# Designing a minibinder for a DinB-like domain-containing protein from Acidobacteriota

Target sequence: MNELAQALIGDSYAAKPAHIVEGLSDDLVHKKIPNTPHTIYEELWHIAFWQQVTLDWVQGIETPFPDKPSDGFPSELETASETWDQLCKRFLQTAEQAAASARDTRRLDEPIRCPSRPGSPVRIMSVRDQLISLASHNAYHLGRIVVLRQLNQAWPPASGGYSW

Starting binder sequence: SRRRRRRKRRKMIKLAFVAFVNKIKMNGQTGASDDELSREFDDFMDKYGGDAFDDPELRERLKEILRRMKEDGKINIDSAREEMDEFLS

Here is the predicted structure of the unmutated complex.
């Protein structure tokens, strides 16, 4: 059992990512809830954004660090150009790629170049460090999605699972 | 730089066109007349498209692509992305 791969795509501590995004309507994922900063769609898009940046860096592609925090959330056009189903597919496909990288144990200690904010030097990190950071970041935002689903009486999915 | 500005312009064109095609599909307007879709396209780009769509030649070329997509029954996001990758290549 590869615990890092399980943290990215499996059910190690909480429901697996595929279960967390299961069974949601287009209307629900775009619903704005008072006193929450982002919709379900925006939270998953944010996850997918950083997941792709992480995969790029693991692959030796020096994708720039975003210029401002809002770059990690979808614009109105970006939201309109990708359906919830397409976003879920992209998220789960890239999560599987990240899990595959976690299973490539020969590379986990390999140094990779990770761009920083403008004006800061490029970070040299391990593949392992980046994948741990990704898993932690994903868990945080997936937790927000579960709460948003709970606030809309849409958790757990019809397939079952704990109510928490 | 000039290269960075060209890349941003191309990204905006792709996003706006794909978003419009998705809007038409989601609203059940895939069978609307060419004139109606042309008017909807102009209204959409006036609101969301930005400076790139101040170019009337760009608008007409994209409307031709849209009309072909409608004729071929391909008013959907995936086809719109393919058309934009070709158009912007």
């Amino acid at each position: 059992m590869n615990e890092l791969a399980q943290a990215l795509i499996g059910d190690s501590y909480a429901a697996k990512p595929a279960h967390i995004v299961e069974g949601l309507s287009d209307d629900l994922v775009h619903k704005k809830i008072p006193n929450t900063p982002h919709t379900i769609y925006e939270e998953l898009w944010h996850i997918a954004f950083w997941q792709q940046v992480t995969l790029d860096w693991v692959q030796g592609i020096e994708t720039p660090f975003p210029d401002k925090p809002s770059d990690g959330f979808p614009s109105e056009l970006e939201t309109a150009s990708e359906t919830w189903d397409q976003l879920c597919k992209r998220f789960l496909q890239t999560a599987e790629q990240a899990a595959a990288s976690a299973r490539d144990t020969r590379r986990l200690d390999e140094p990779i170049r990770c761009p920083s904010r403008p004006g800061s030097p490029v970070r040299i990190m391990s593949v392992r460090d980046q994948l741990i950071s990704l898993a932690s970041h994903n868990a945080y935002h997936l937790g927000r999605i579960v709460v948003l689903r709970q606030l809309n009486q849409a958790w757990p999915p019809a397939s079952g699972g704990y109510s928490w | 730089s000039r290269r960075r500005r060209r890349r941003k312009r191309r990204k905006m064109i792709k996003l706006a066109f794909v978003a419009f095609v998705n809007k038409i599909k989601m609203n059940g307007q895939t069978g609307a007349s060419d004139d109606e879709l042309s008017r909807e396209f102009d209204d959409f780009m006036d609101k969301y498209g930005g400076d790139a769509f101040d170019d009337p030649e760009l608008r007409e070329r994209l409307k031709e692509i849209l009309r072909r997509m409608k004729e071929d029954g391909k008013i959907n996001i995936d086809s719109a992305r393919e058309e934009m990758d070709e158009f912007l290549s």

Every structure and every effect on binding described here comes from computation, not experiment.

## 1. Design with R4->Y and L15->V

Do R4->Y and L15->V, both in the binder's first helix, weaken predicted binding? No, they strengthen it greatly. The starting binder has no reliable placement on the target. Now Y4 rests against the target's loop residues T63 and P64, and V15 against its helical L77 and E78. Aromatic rings often pack well on proline, but neither mutation is tested alone. This design becomes the parent sequence, the best so far, on which the next is built.

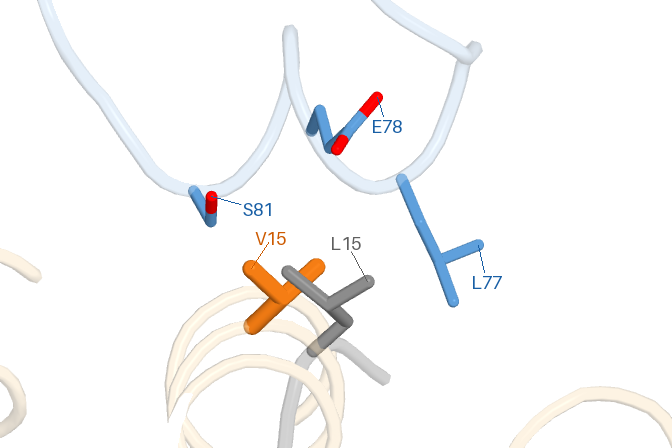
L15->V beside target L77, E78 and S81, with the old side chain gray, the new one orange and target residues blue. These views use one predicted model apiece and draw its polar contacts as dashes; some don't hold up in repeat predictions, and the text doesn't count them.

## 2. Design with F44->L

Does F44->L render the binder less effective? No, it is predicted to bind about equally well. In helix 2, F44 lies against target L77, which the smaller leucine only grazes. Binder A19 gains contact with target A80, perhaps making up the difference. The parent sequence keeps F44.

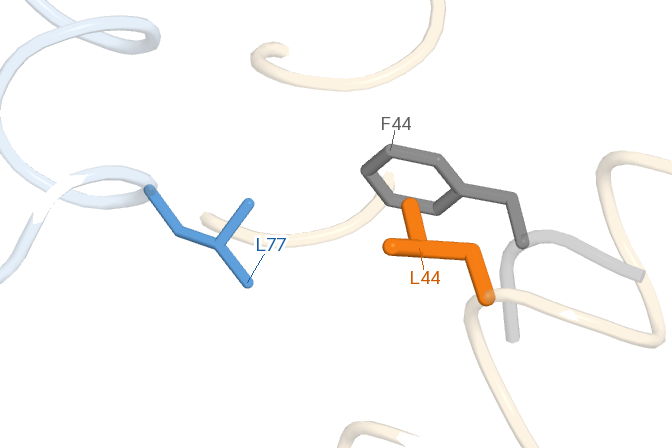
F44->L beside target L77.

## 3. Design with Y4->H, F44->Y and I77->V

What is the verdict on Y4->H, F44->Y and I77->V? Unfavorable: predicted binding is far weaker, and no dependable pose emerges. Histidine offers target T63 and P64 a smaller ring, tyrosine brings a hydroxyl toward greasy target L77, and valine shortens the helix 4 side chain that meets target S81, E82 and T83. Any of these could contribute, and none is kept.

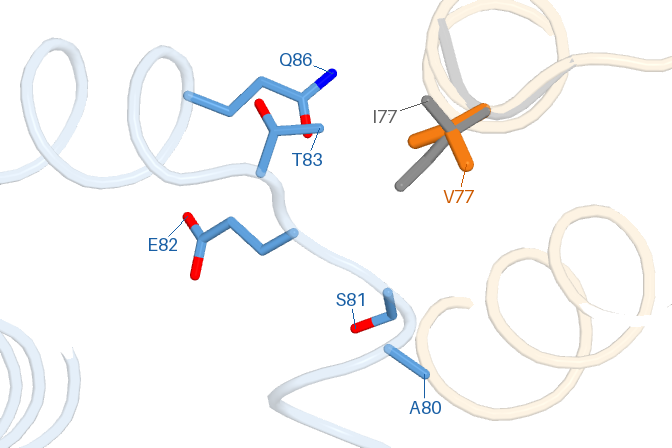
I77->V laid onto the parent's pose, near target A80, S81, E82, T83 and Q86.

## 4. Design with K11->F

Is the K11->F variant a stronger or a weaker binder than the parent sequence? A much weaker one in the prediction, with no trustworthy placement. K11, in helix 1, forms a salt bridge with target E78. An uncharged ring cannot replace that pairing, which suggests the positive charge matters. K11 stays.

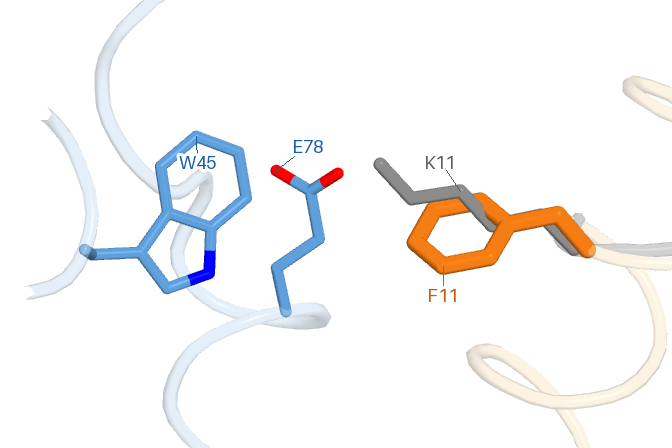
K11->F laid onto the parent's pose, near target W45 and E78.

## 5. Design with R3->L and I77->F

How would R3->L and I77->F change engagement with the target? They are predicted to weaken it sharply. Binder R3 lies against target I61, but leucine makes no lasting contact. F77 still touches target S81 and T83 but loses E82, and binder R81 loses its packing and salt bridge with E82 too. The bulky ring may disturb this patch, although binder V15 gains contact with target S81. Both mutations are dropped.

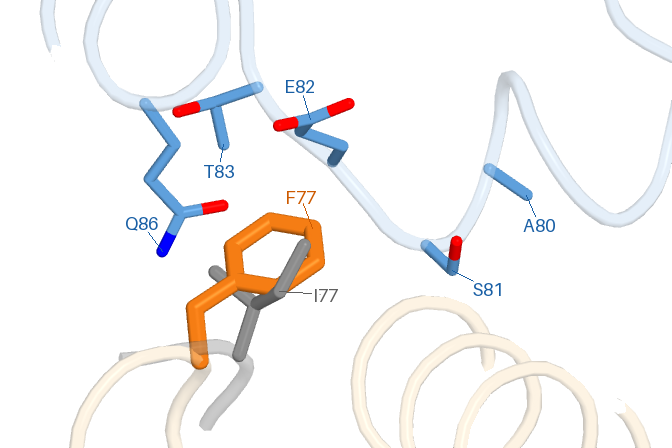
I77->F near target A80, S81, E82, T83 and Q86.

## 6. Design with R3->Y, A19->L and R81->K

Do R3->Y, A19->L and R81->K weaken binding? Yes, severely in the model, which cannot settle on a pose. In the parent sequence, R3 touches target I61 and A19 touches target L77, where leucine may be too large. R81, in helix 4, hydrogen-bonds to the target's S81 backbone, packs against E82 and Q86, and forms a salt bridge with E82. Lysine keeps the charge but offers fewer hydrogen-bond donors. The causes cannot be separated, and the parent sequence stands.

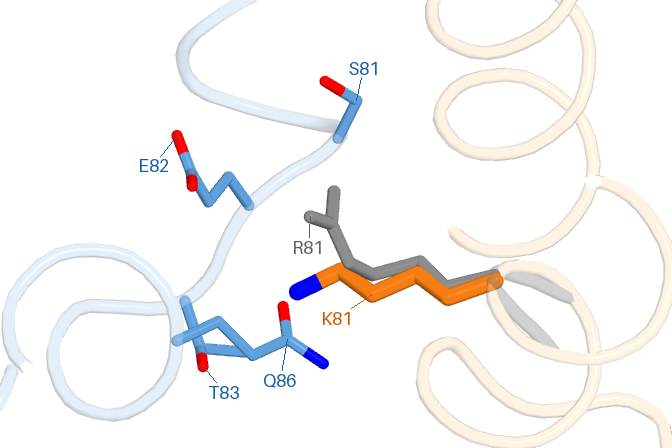
R81->K laid onto the parent's pose, near target S81, E82, T83 and Q86.

## 7. Design with Y48->E

Does Y48->E make the binder less effective? No, it is predicted to bind more effectively. This helix 2 position packs against target L77 both before and after, so the contacts do not explain the gain. Glutamate may supply enough contact through its carbon stem while its charge faces water. E48 joins the parent sequence.

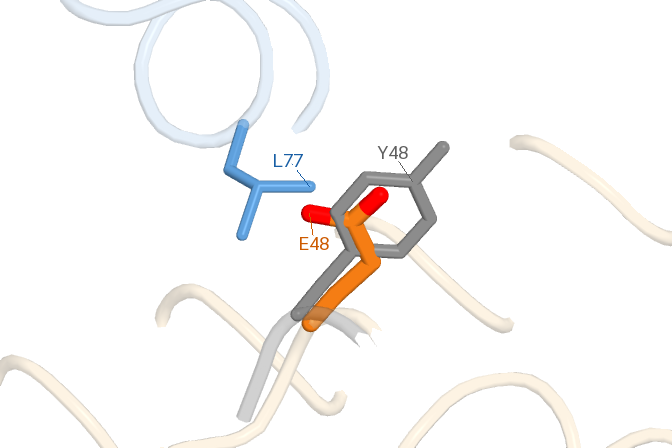
Y48->E beside target L77.

## 8. Design with S1->L, Y4->L and V15->P

What is the verdict on S1->L, Y4->L and V15->P? Unfavorable, with far weaker predicted binding and an uncertain pose. Binder S1 only brushes target I61 and E62, whereas Y4 sits on T63 and P64, and V15 on L77, E78 and S81. Losing the ring may hurt, and proline, which lacks a backbone NH, probably distorts helix 1. None is carried forward.

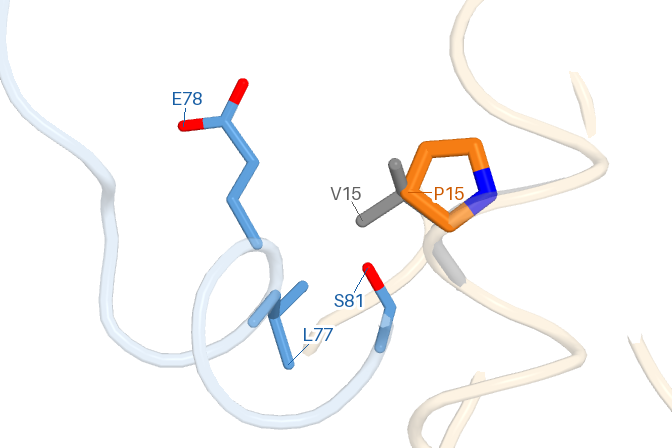
V15->P laid onto the parent's pose, near target L77, E78 and S81.

## 9. Design with M12->K and D35->E

Do M12->K and D35->E give a stronger binder or a weaker one? Neither: predicted binding is about the same. These positions, in helices 1 and 2, have no persistent target contact before or after, which probably explains the tolerance. The parent sequence is unchanged.

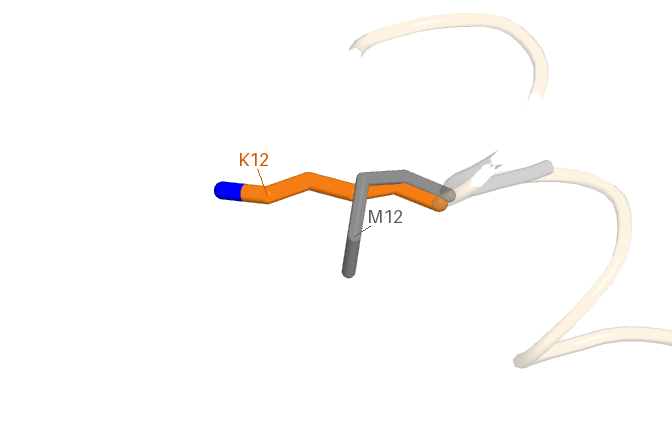
M12->K, with no target residue close enough to draw.

## 10. Design with E48->R, D78->T and R81->A

How would E48->R, D78->T and R81->A change engagement? They greatly weaken it in the prediction, leaving no credible pose. Arginine reverses the binder's charge beside target L77. Threonine replaces the D78 carboxylate that hydrogen-bonds to target Q86, and alanine removes the side chain reaching target S81, E82 and Q86. Helix 4 may lose its polar hold, though the charge reversal could matter too. All are discarded.

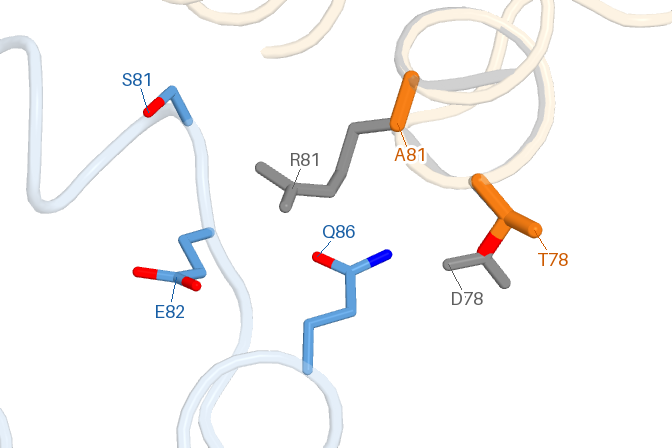
R81->A and D78->T laid onto the parent's pose, near target S81, E82 and Q86.

## 11. Design with E71->K

Does E71->K weaken binding? No, predicted binding looks unaffected. Neither side chain at this helix 3 position keeps contact with the target, so even a charge reversal seems to matter little. The parent sequence retains E71.

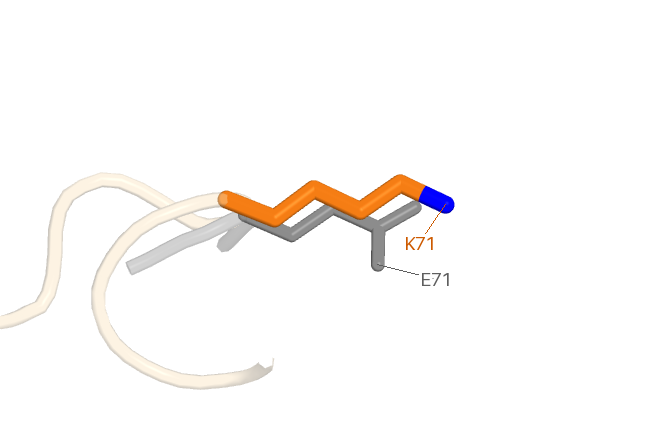
E71->K, with no target residue near enough to show.

## 12. Design with R3->A, F53->L and R81->Q

Do R3->A, F53->L and R81->Q render the binder less effective? Yes, predicted binding is weaker. Alanine loses the contact with target I61, while binder loop position 53 stays off the interface. Q81 keeps the hydrogen bond to the target's S81 backbone and adds one to Q86, but gives up the packing and salt bridge with E82. Either the I61 or the E82 loss could contribute. The mutations are not kept.

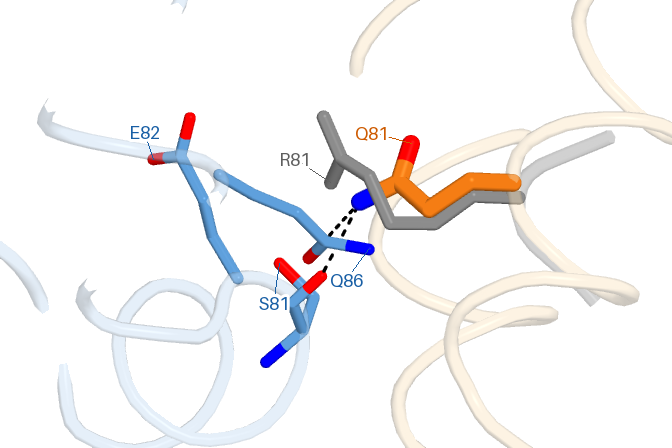
R81->Q near target S81, E82 and Q86.

## 13. Design with N22->F

What is the verdict on N22->F? Unfavorable: computed binding falls steeply, and the binder's placement becomes unreliable. N22, in helix 1, hydrogen-bonds to the backbone of target A80. Phenylalanine cannot make that bond and is much bulkier, so lost polarity, crowding or both are likely causes. N22 stays.

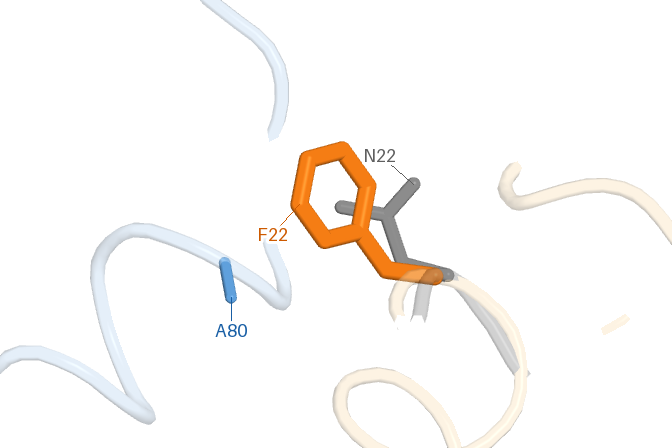
N22->F laid onto the parent's pose, beside target A80.

## 14. Design with Y4->L, K11->L and D78->N

Do Y4->L, K11->L and D78->N yield a stronger or a weaker binder than the parent sequence? A far weaker one by prediction, without a settled pose. The binder loses its ring against target T63 and P64 and its charge against target E78, while its hydrogen-bond partner for target Q86 turns neutral. The result fits design 4 in suggesting that K11 matters, though it does not isolate that mutation. None is retained.

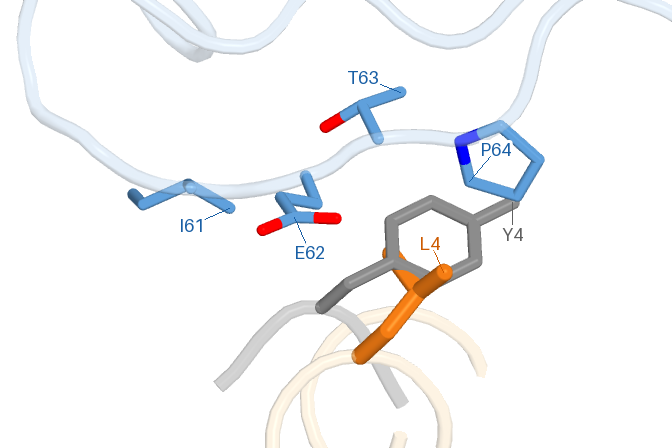
Y4->L laid onto the parent's pose, near target I61, E62, T63 and P64.

## 15. Design with V15->L, A19->M and E48->V

How would V15->L, A19->M and E48->V alter engagement? They are expected to weaken it drastically, and no convincing pose is found. All three binder positions touch target L77. Leucine, the starting residue at 15, and methionine add bulk that may hold helix 1 away from the target, while valine shortens position 48 and removes its charge. The parent sequence stands.

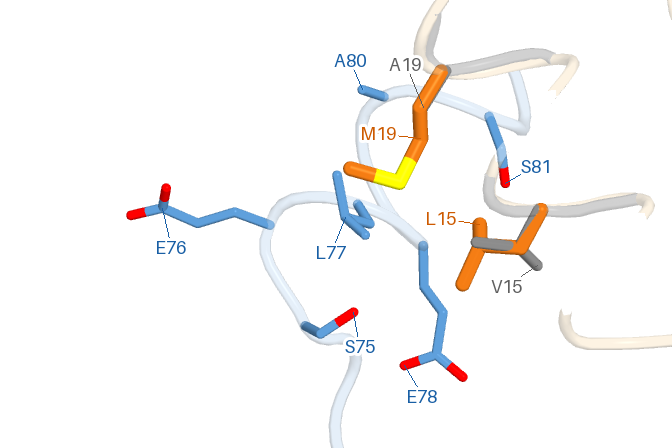
V15->L and A19->M laid onto the parent's pose, near target S75, E76, L77, E78, A80 and S81.

## 16. Design with E60->K, D78->E and R81->T

Do E60->K, D78->E and R81->T weaken binding? No, they are predicted to strengthen it. Binder position 60, in helix 3, remains off the interface. Binder E78 only skims target T83 and Q86, losing the hydrogen bond that D78 made. T81 now hydrogen-bonds to target Q86 but gives up arginine's contacts with S81 and E82. The contacts do not account for the gain, but they suggest the E82 salt bridge is dispensable. All three mutations enter the parent sequence.

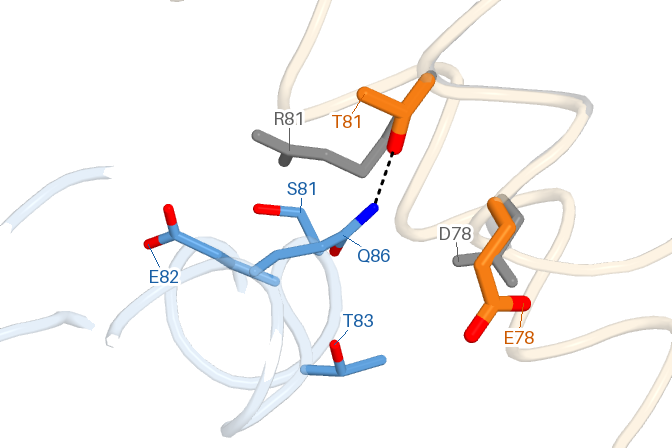
R81->T and D78->E near target S81, E82, T83 and Q86.

## 17. Design with R7->E and T81->K

Do R7->E and T81->K make the binder less effective? Yes, far less in the prediction. R7, in helix 1, forms a salt bridge with target D56 and a hydrogen bond to T63. Glutamate loses both and is probably repelled by D56. K81 trades the hydrogen bond to target Q86 for packing there and a bond to the S81 backbone. Binder R3, Y4 and V15 also lose contact with target I61, T63 and S81, respectively, suggesting that helix 1 loosens. Neither mutation is kept.

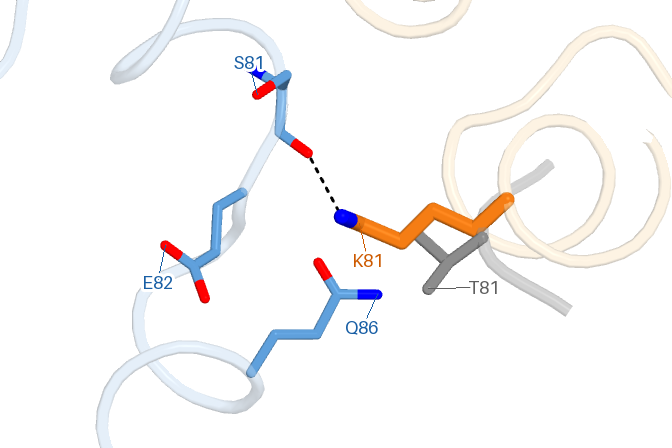
T81->K near target S81, E82 and Q86.

## What the predictions favor

Design 16 is the best overall, carrying R4->Y, L15->V, Y48->E, E60->K, D78->E and R81->T. It is predicted to bind far better than the starting sequence, with a confidently modelled interface.

Final binder sequence: SRRYRRRKRRKMIKVAFVAFVNKIKMNGQTGASDDELSREFDDFMDKEGGDAFDDPELRKRLKEILRRMKEDGKINIESATEEMDEFLS

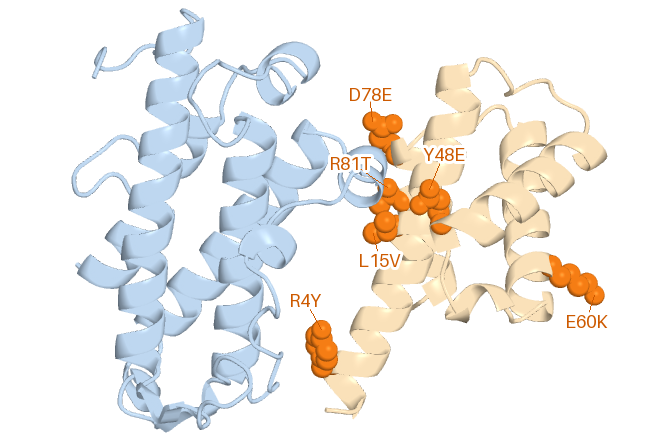
The final complex, with the target pale blue, the binder pale orange and side chains that differ from the start as orange spheres.

Helix 1 carries most of the interface. The predictions favor R3 and aromatic Y4 against the target's I61–P64 loop, and positive R7 and K11 opposite target D56 and E78. Farther along, compact V15, V18 and A19 cover target L77, E78, A80 and S81, and polar N22 bonds to the A80 backbone.

From helix 2, F44 and E48 meet target L77. Leucine is tolerated at 44, and glutamate is preferred to tyrosine at 48. From helix 4, I77 rests on target T83, and the small hydroxyl-bearing T81 hydrogen-bonds to Q86. Binder positions 12, 35 and 71, which lack target contacts, tolerate the mutations tried.

The clearest things to avoid are bulky hydrophobic replacements for K11 or N22, since phenylalanine alone at either sharply weakens predicted binding. Less certainly, because these mutations come in combinations, the predictions disfavor replacing R3 or Y4, an acid at 7, proline at 15, added bulk at 15, 19 or 77, and lysine at 81.